The binder covers a largely helical surface, rich in arginine, on a two-component transcriptional regulator from Pseudomonadota. A few nonpolar side chains sit among the charges, with strand and loop residues alongside. All structures and binding effects described here are computed predictions, not experimental measurements.

Target sequence: MDTLTLDPSSHRVTVDGEALEMGPTEFRLLHFFMTHPERVYSRSQLLDRVWGRNTYVEERTVDVHILRLRKVLAPSGCDRFVQTVRGAGYRFSLQA

The starting design, a 92-residue minibinder: SREAEERARLLWRISTMQDTLDTMRRFLSKGVESPEDWEAFQDLMEIFLDFYRMAKKTAGGYAEKVERQHREAIRLFREGVRQYEEWLRRNQ

Modelled complex:
Amino acid sequence: MDTLTLDPSSHRVTVDGEALEMGPTEFRLLHFFMTHPERVYSRSQLLDRVWGRNTYVEERTVDVHILRLRKVLAPSGCDRFVQTVRGAGYRFSLQA
Amino acid sequence: SREAEERARLLWRISTMQDTLDTMRRFLSKGVESPEDWEAFQDLMEIFLDFYRMAKKTAGGYAEKVERQHREAIRLFREGVRQYEEWLRRNQ
Repeated sequence: MDTLTLDPSSHRVTVDGEALEMGPTEFRLLHFFMTHPERVYSRSQLLDRVWGRNTYVEERTVDVHILRLRKVLAPSGCDRFVQTVRGAGYRFSLQA
Repeated sequence: SREAEERARLLWRISTMQDTLDTMRRFLSKGVESPEDWEAFQDLMEIFLDFYRMAKKTAGGYAEKVERQHREAIRLFREGVRQYEEWLRRNQ
């Protein structure tokens, strides 16, 4: 099983010790997911938690960043942890 | 088994390609009406193509579905180009 790790203080993400490069929004999104696994979050909940309340970011922007995050994770196969729950939103699960 | 793991990875790639198509449709529904919209829309196509290339290699019995998704991505991208070109004309 690939070991995905995230260090908030160094802003470093690794899979099996190999660094993954991602944008700051993708990092914050992954950080939120890894600290709140197994729970489904709606797009509006993700906007509030990751972008903050005072932003005029559209819900479809969440979808773009989810897909960007999946792209970065795909070579390792860790994209399987970032799951769509149709009609409800997104979930992070290491049990996938 | 290795075959089961490969199939699971394929199905997740197909699912991601579908999510990408759905997101492209949401952009087109509201409109590709700024350079920022266009940049995001171009990224969606690039993401689709990355997953398509991976899925195509192991598609097997899913080959027809994967190719249908690819044709749809092309159709949606052409519509995005048309929308953005119209926006550019209106905003000269």

The binder's first two helices lie across target Val64, Leu67 and Ala74, while its acidic side chains pair with target Arg60, Arg68, Arg70, Lys71 and Arg86. Each mutant is made from, and compared with, the best design so far, called the template.

Under T20I, the interface with the target is predicted to weaken. Thr20, in the binder's first helix, rests against target Leu67, whereas isoleucine meets target Val64 and the binder sits differently. The larger side chain may not fit the original arrangement.

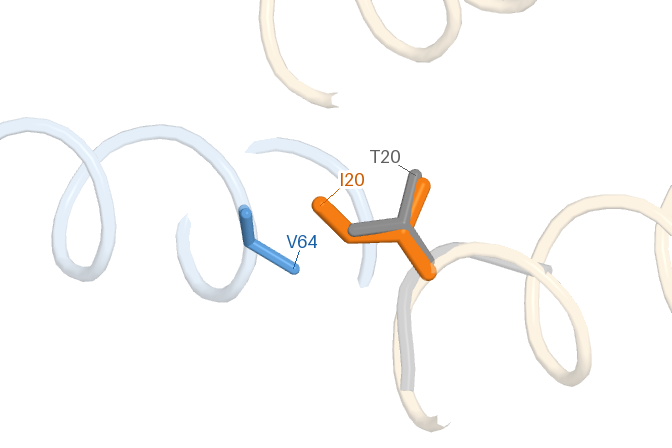
T20I near target Val64, with the old binder laid onto the new pose, the old side chain gray, the new one orange and target residues blue. The close-ups each come from a single predicted structure, whose polar contacts are dashed; the description keeps to bonds found in a majority of the models.

The mutant combining T20L and F48L is predicted to bind less tightly than the template. Binder Leu20 keeps the contact with target Leu67, and position 48, in the second helix, has no steady target contact before or after. Extra bulk at 20 or altered packing within the binder could be responsible, but the two cannot be separated.

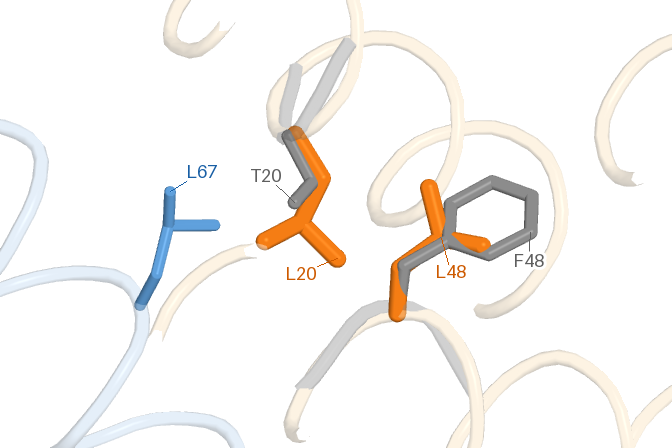
T20L and F48L, with target Leu67.

Modelling F27Y suggests far poorer binding. Phe27, in the binder's first helix, lies against target Arg60 and Val64 and makes a backbone hydrogen bond to that arginine. Tyrosine instead meets target Lys71 in a different pose, so the original site may have no room for the added hydroxyl.

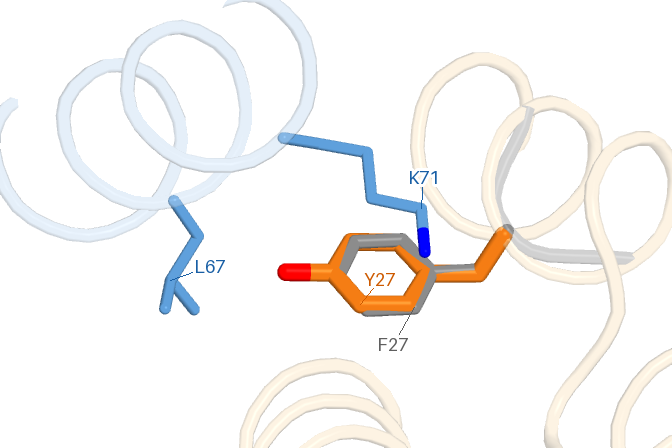
F27Y with target Leu67 and Lys71, the old binder laid onto the new pose.

With W12D and I47Q on the binder, predicted affinity falls far below the template's. Position 12, in the first helix, still touches target Arg80. Ile47, in the second, contacts target Leu67, Arg68 and Lys71, and glutamine keeps only Leu67 and Arg68. Both mutations trade nonpolar surface for polar groups, and either could account for the loss.

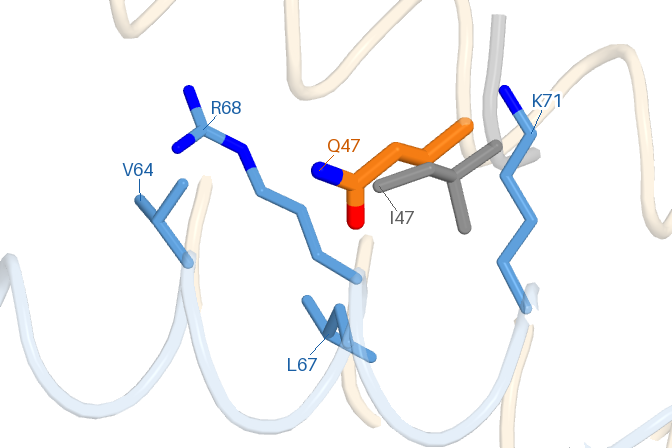
I47Q with target Val64, Leu67, Arg68 and Lys71.

Carrying F27E, the design is expected to bind much more weakly than the template. The glutamate forms a salt bridge with target Arg60 but gives up the backbone hydrogen bond and the ring's packing against target Arg60 and Val64. A complementary charge seems a poor substitute for that packing.

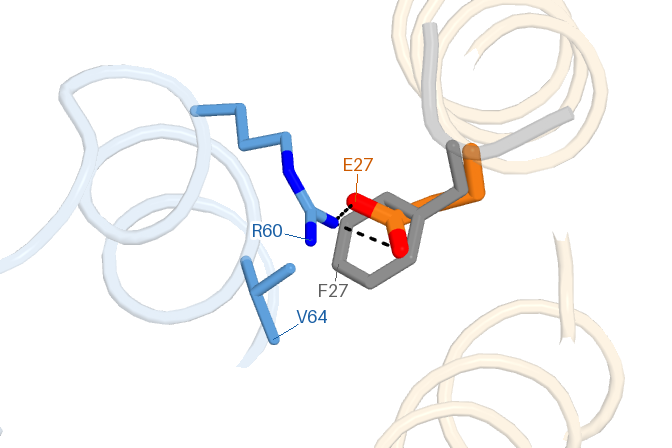
F27E with target Arg60 and Val64.

Here I47W sharply lowers predicted binding. The mutant cannot be placed on the target with confidence, so its contacts are unknown. Tryptophan may be too bulky for the space that isoleucine fills among target Leu67, Arg68 and Lys71.

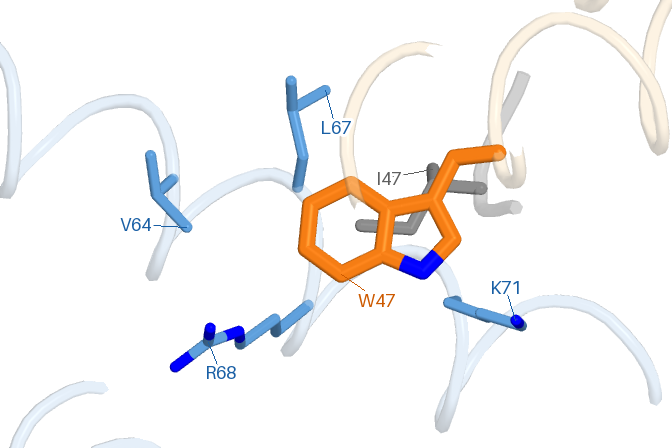
I47W with target Val64, Leu67, Arg68 and Lys71.

Under D43N, the modelled interface is about as strong as before. The salt bridge from this second-helix position to target Arg68 becomes a hydrogen bond, and binder Ile47 loses touch with target Lys71. A neutral polar partner appears sufficient for the arginine. The template keeps Asp43.

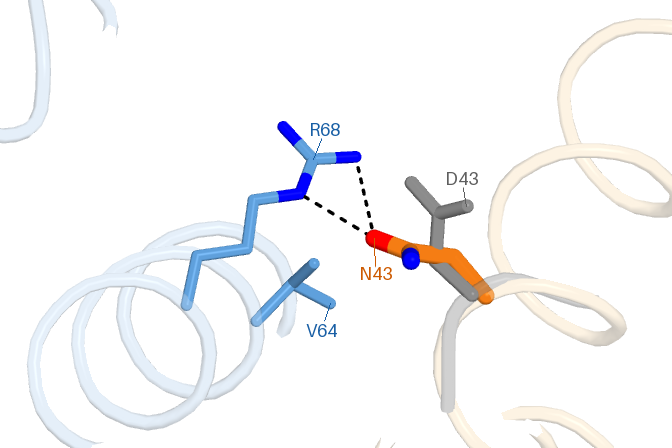
D43N with target Val64 and Arg68.

Taken alone, F27I is predicted to leave the binder much less tightly bound. Isoleucine only grazes target Arg60 and no longer reaches target Val64, while binder Thr20 parts from target Leu67. A new salt bridge between binder Glu46 and target Lys71 does not compensate. Position 27 apparently needs phenylalanine's shape as well as its hydrophobicity.

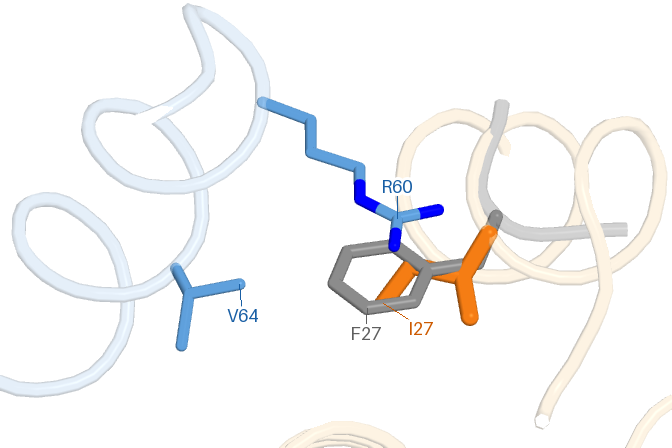
F27I with target Arg60 and Val64.

Modelling F27P suggests poorer binding. Proline scarcely reaches target Arg60, binder Thr23 loses target Asp63, and binder Lys30 no longer lies against target Arg60. Proline removes the aromatic ring and may distort the helix, though the contacts do not explain why it costs less than the other substitutions here.

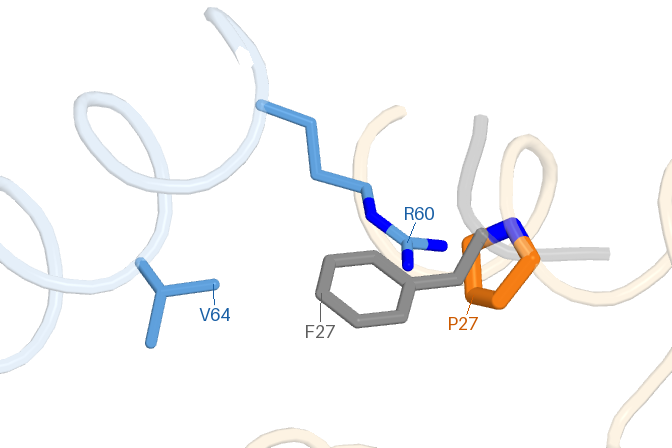
F27P with target Arg60 and Val64.

With R26D and D37E on the binder, computed affinity decreases. In the template, first-helix Arg26 pairs with target Asp63, and second-helix Asp37 with target Arg60. The mutant takes a different pose, where Asp26 brushes target Lys71 and Glu37 forms a salt bridge with it. Losing the original pairs may unseat the binder, but neither mutation can be singled out.

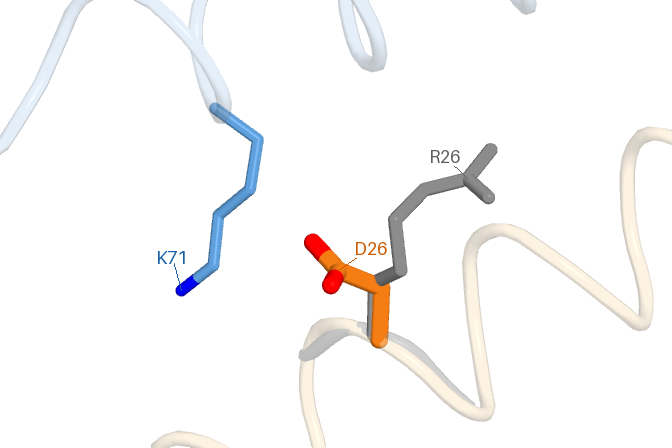
R26D with target Lys71, the old binder laid onto the new pose.

Carrying T23V, the design is expected to bind more strongly, and it becomes the template. Valine resembles threonine in shape and keeps this first-helix position against target Asp63 and Leu67. Binder Gly31 gains a backbone hydrogen bond to target Arg60 and binder Leu44 reaches target Val64, while binder Ile47 loses target Lys71. In this background, a methyl in place of the hydroxyl may help the helices settle.

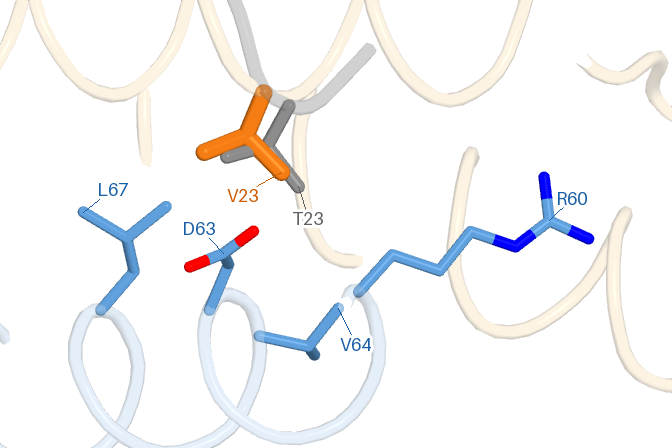
T23V with target Arg60, Asp63, Val64 and Leu67.

Here R26A greatly lowers predicted binding. Alanine removes a positive charge close to target Arg43, but also the salt bridge to target Asp63, and it makes only glancing contact with target Arg60. That arginine loses its backbone hydrogen bonds with binder Phe27 and Gly31 and its packing with binder Lys30. The salt bridge probably helps hold this end of the helix in place.

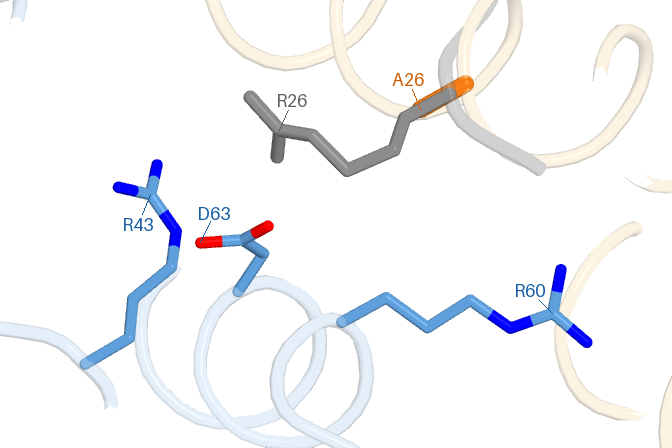
R26A with target Arg43, Arg60 and Asp63.

Under E64G, the interface is predicted to be neither clearly stronger nor weaker. Binder position 64 lies in the third helix and has no lasting target contact as either residue, which fits the outcome. Binder Ile47 regains target Lys71, but the mutation is not carried forward.

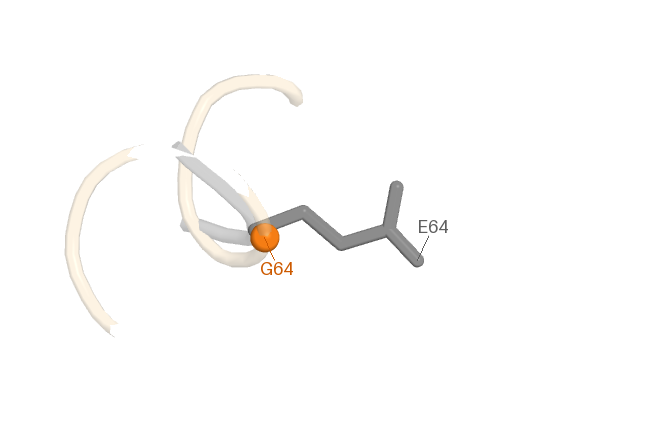
E64G, with no target residue close enough to be drawn.

The D50W mutant is predicted to bind more tightly than the template and takes its place, with T23V retained. In the binder's second helix, the salt bridge from Asp50 to target Lys71 gives way to tryptophan packing against target Lys71, Ala74 and Pro75. Binder Trp12 also gains target Arg70, and binder Ile47 recovers target Lys71. The broad ring plausibly gains more from this partly nonpolar patch than the charge pair provides.

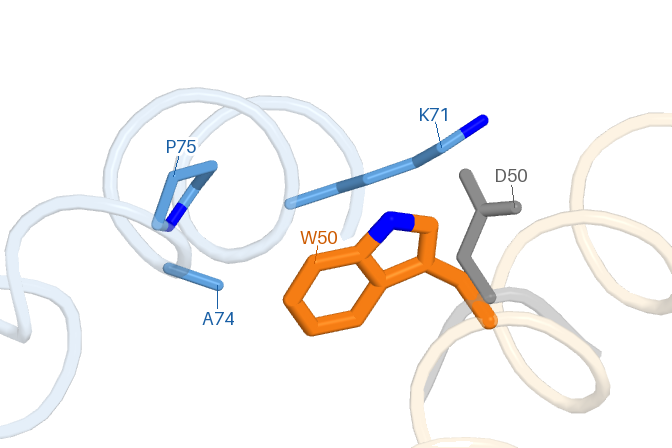
D50W with target Lys71, Ala74 and Pro75.

Modelling A40W with D43M suggests far poorer binding. In the template's second helix, Ala40 touches target Val64 and Asp43 pairs with target Arg68. No reliable placement emerges for the mutant. Crowding by tryptophan and loss of the arginine's polar partner are both possible causes.

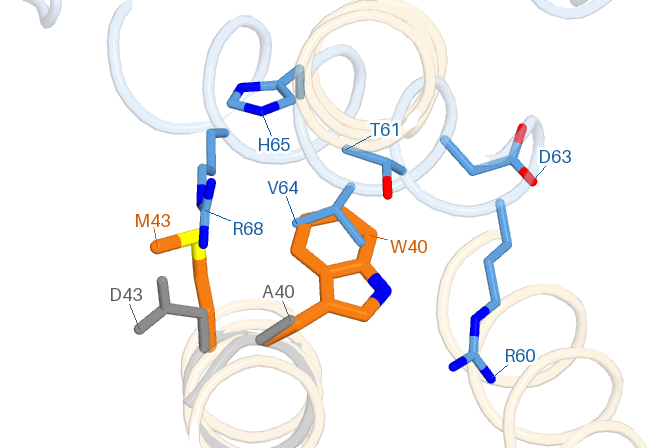
A40W and D43M laid onto the earlier design's pose, near target Arg60, Val64, His65 and Arg68.

With R13V and V23T on the binder, predicted affinity increases, and both mutations are kept. First-helix position 13 has no steady target contact in either form, and the restored Thr23 touches target Asp63 and Leu67 as valine does. Binder Arg9 gains a salt bridge with target Asp79 and a hydrogen bond to the backbone of target Ala74, while binder Ile47 loses target Lys71. Removing the neighboring positive charge may let Arg9 reposition, but no mutant isolates R13V.

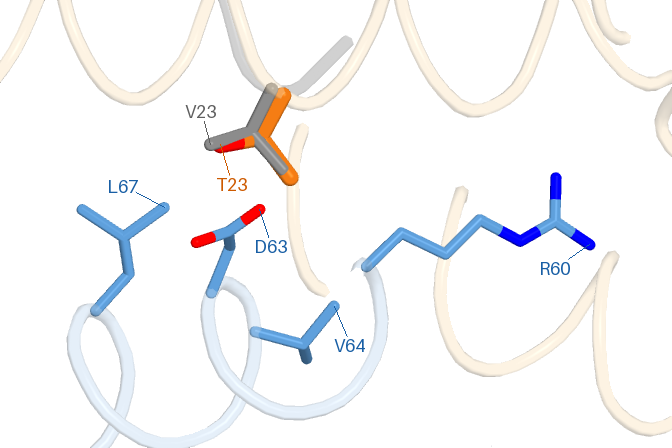
V23T with target Arg60, Asp63, Val64 and Leu67.

This template is the best design overall. It differs from the start by R13V and D50W, has a confidently modelled interface, and is predicted to bind far better.

Final sequence: SREAEERARLLWVISTMQDTLDTMRRFLSKGVESPEDWEAFQDLMEIFLWFYRMAKKTAGGYAEKVERQHREAIRLFREGVRQYEEWLRRNQ

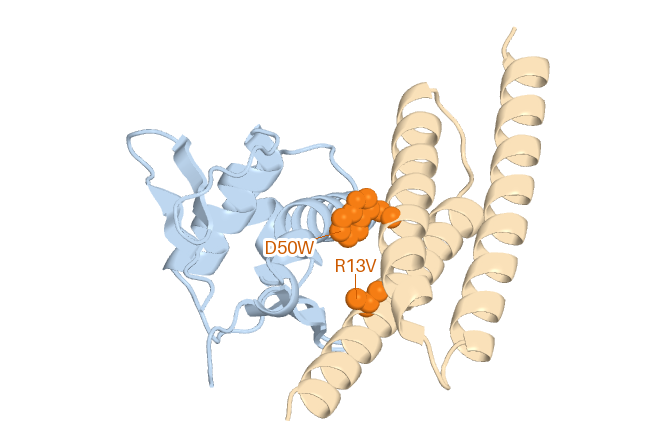
The final complex, with the target pale blue, the binder pale orange and the side chains changed by R13V and D50W as orange spheres.

The predictions favor a binder that fits the target's nonpolar residues closely and pairs with the charges around them. Binder position 27 does best as phenylalanine, against target Arg60 and Val64, and position 26 as arginine, opposite target Asp63. On the second helix, the predictions favor isoleucine at 47, beside target Leu67 and Arg68, and tryptophan at 50, over target Lys71, Ala74 and Pro75. Small side chains suit the approach to target Leu67, with threonine at binder position 20 and threonine or valine at 23. The best design combines Thr23 with Val13.

Around this center, the favored design keeps Arg9 and Trp12 near target Asp79, Phe51 against target Ala74, and Asp19, Asp22 and Asp37 facing target arginines, though none is tested alone. Binder position 43 accepts aspartate or asparagine. The predictions argue against replacing Phe27, even with tyrosine, removing Arg26, or adding bulk at 20 or 47. Polar replacements at 12 and 47, and large nonpolar ones at 40 and 43, are disfavored at least as pairs.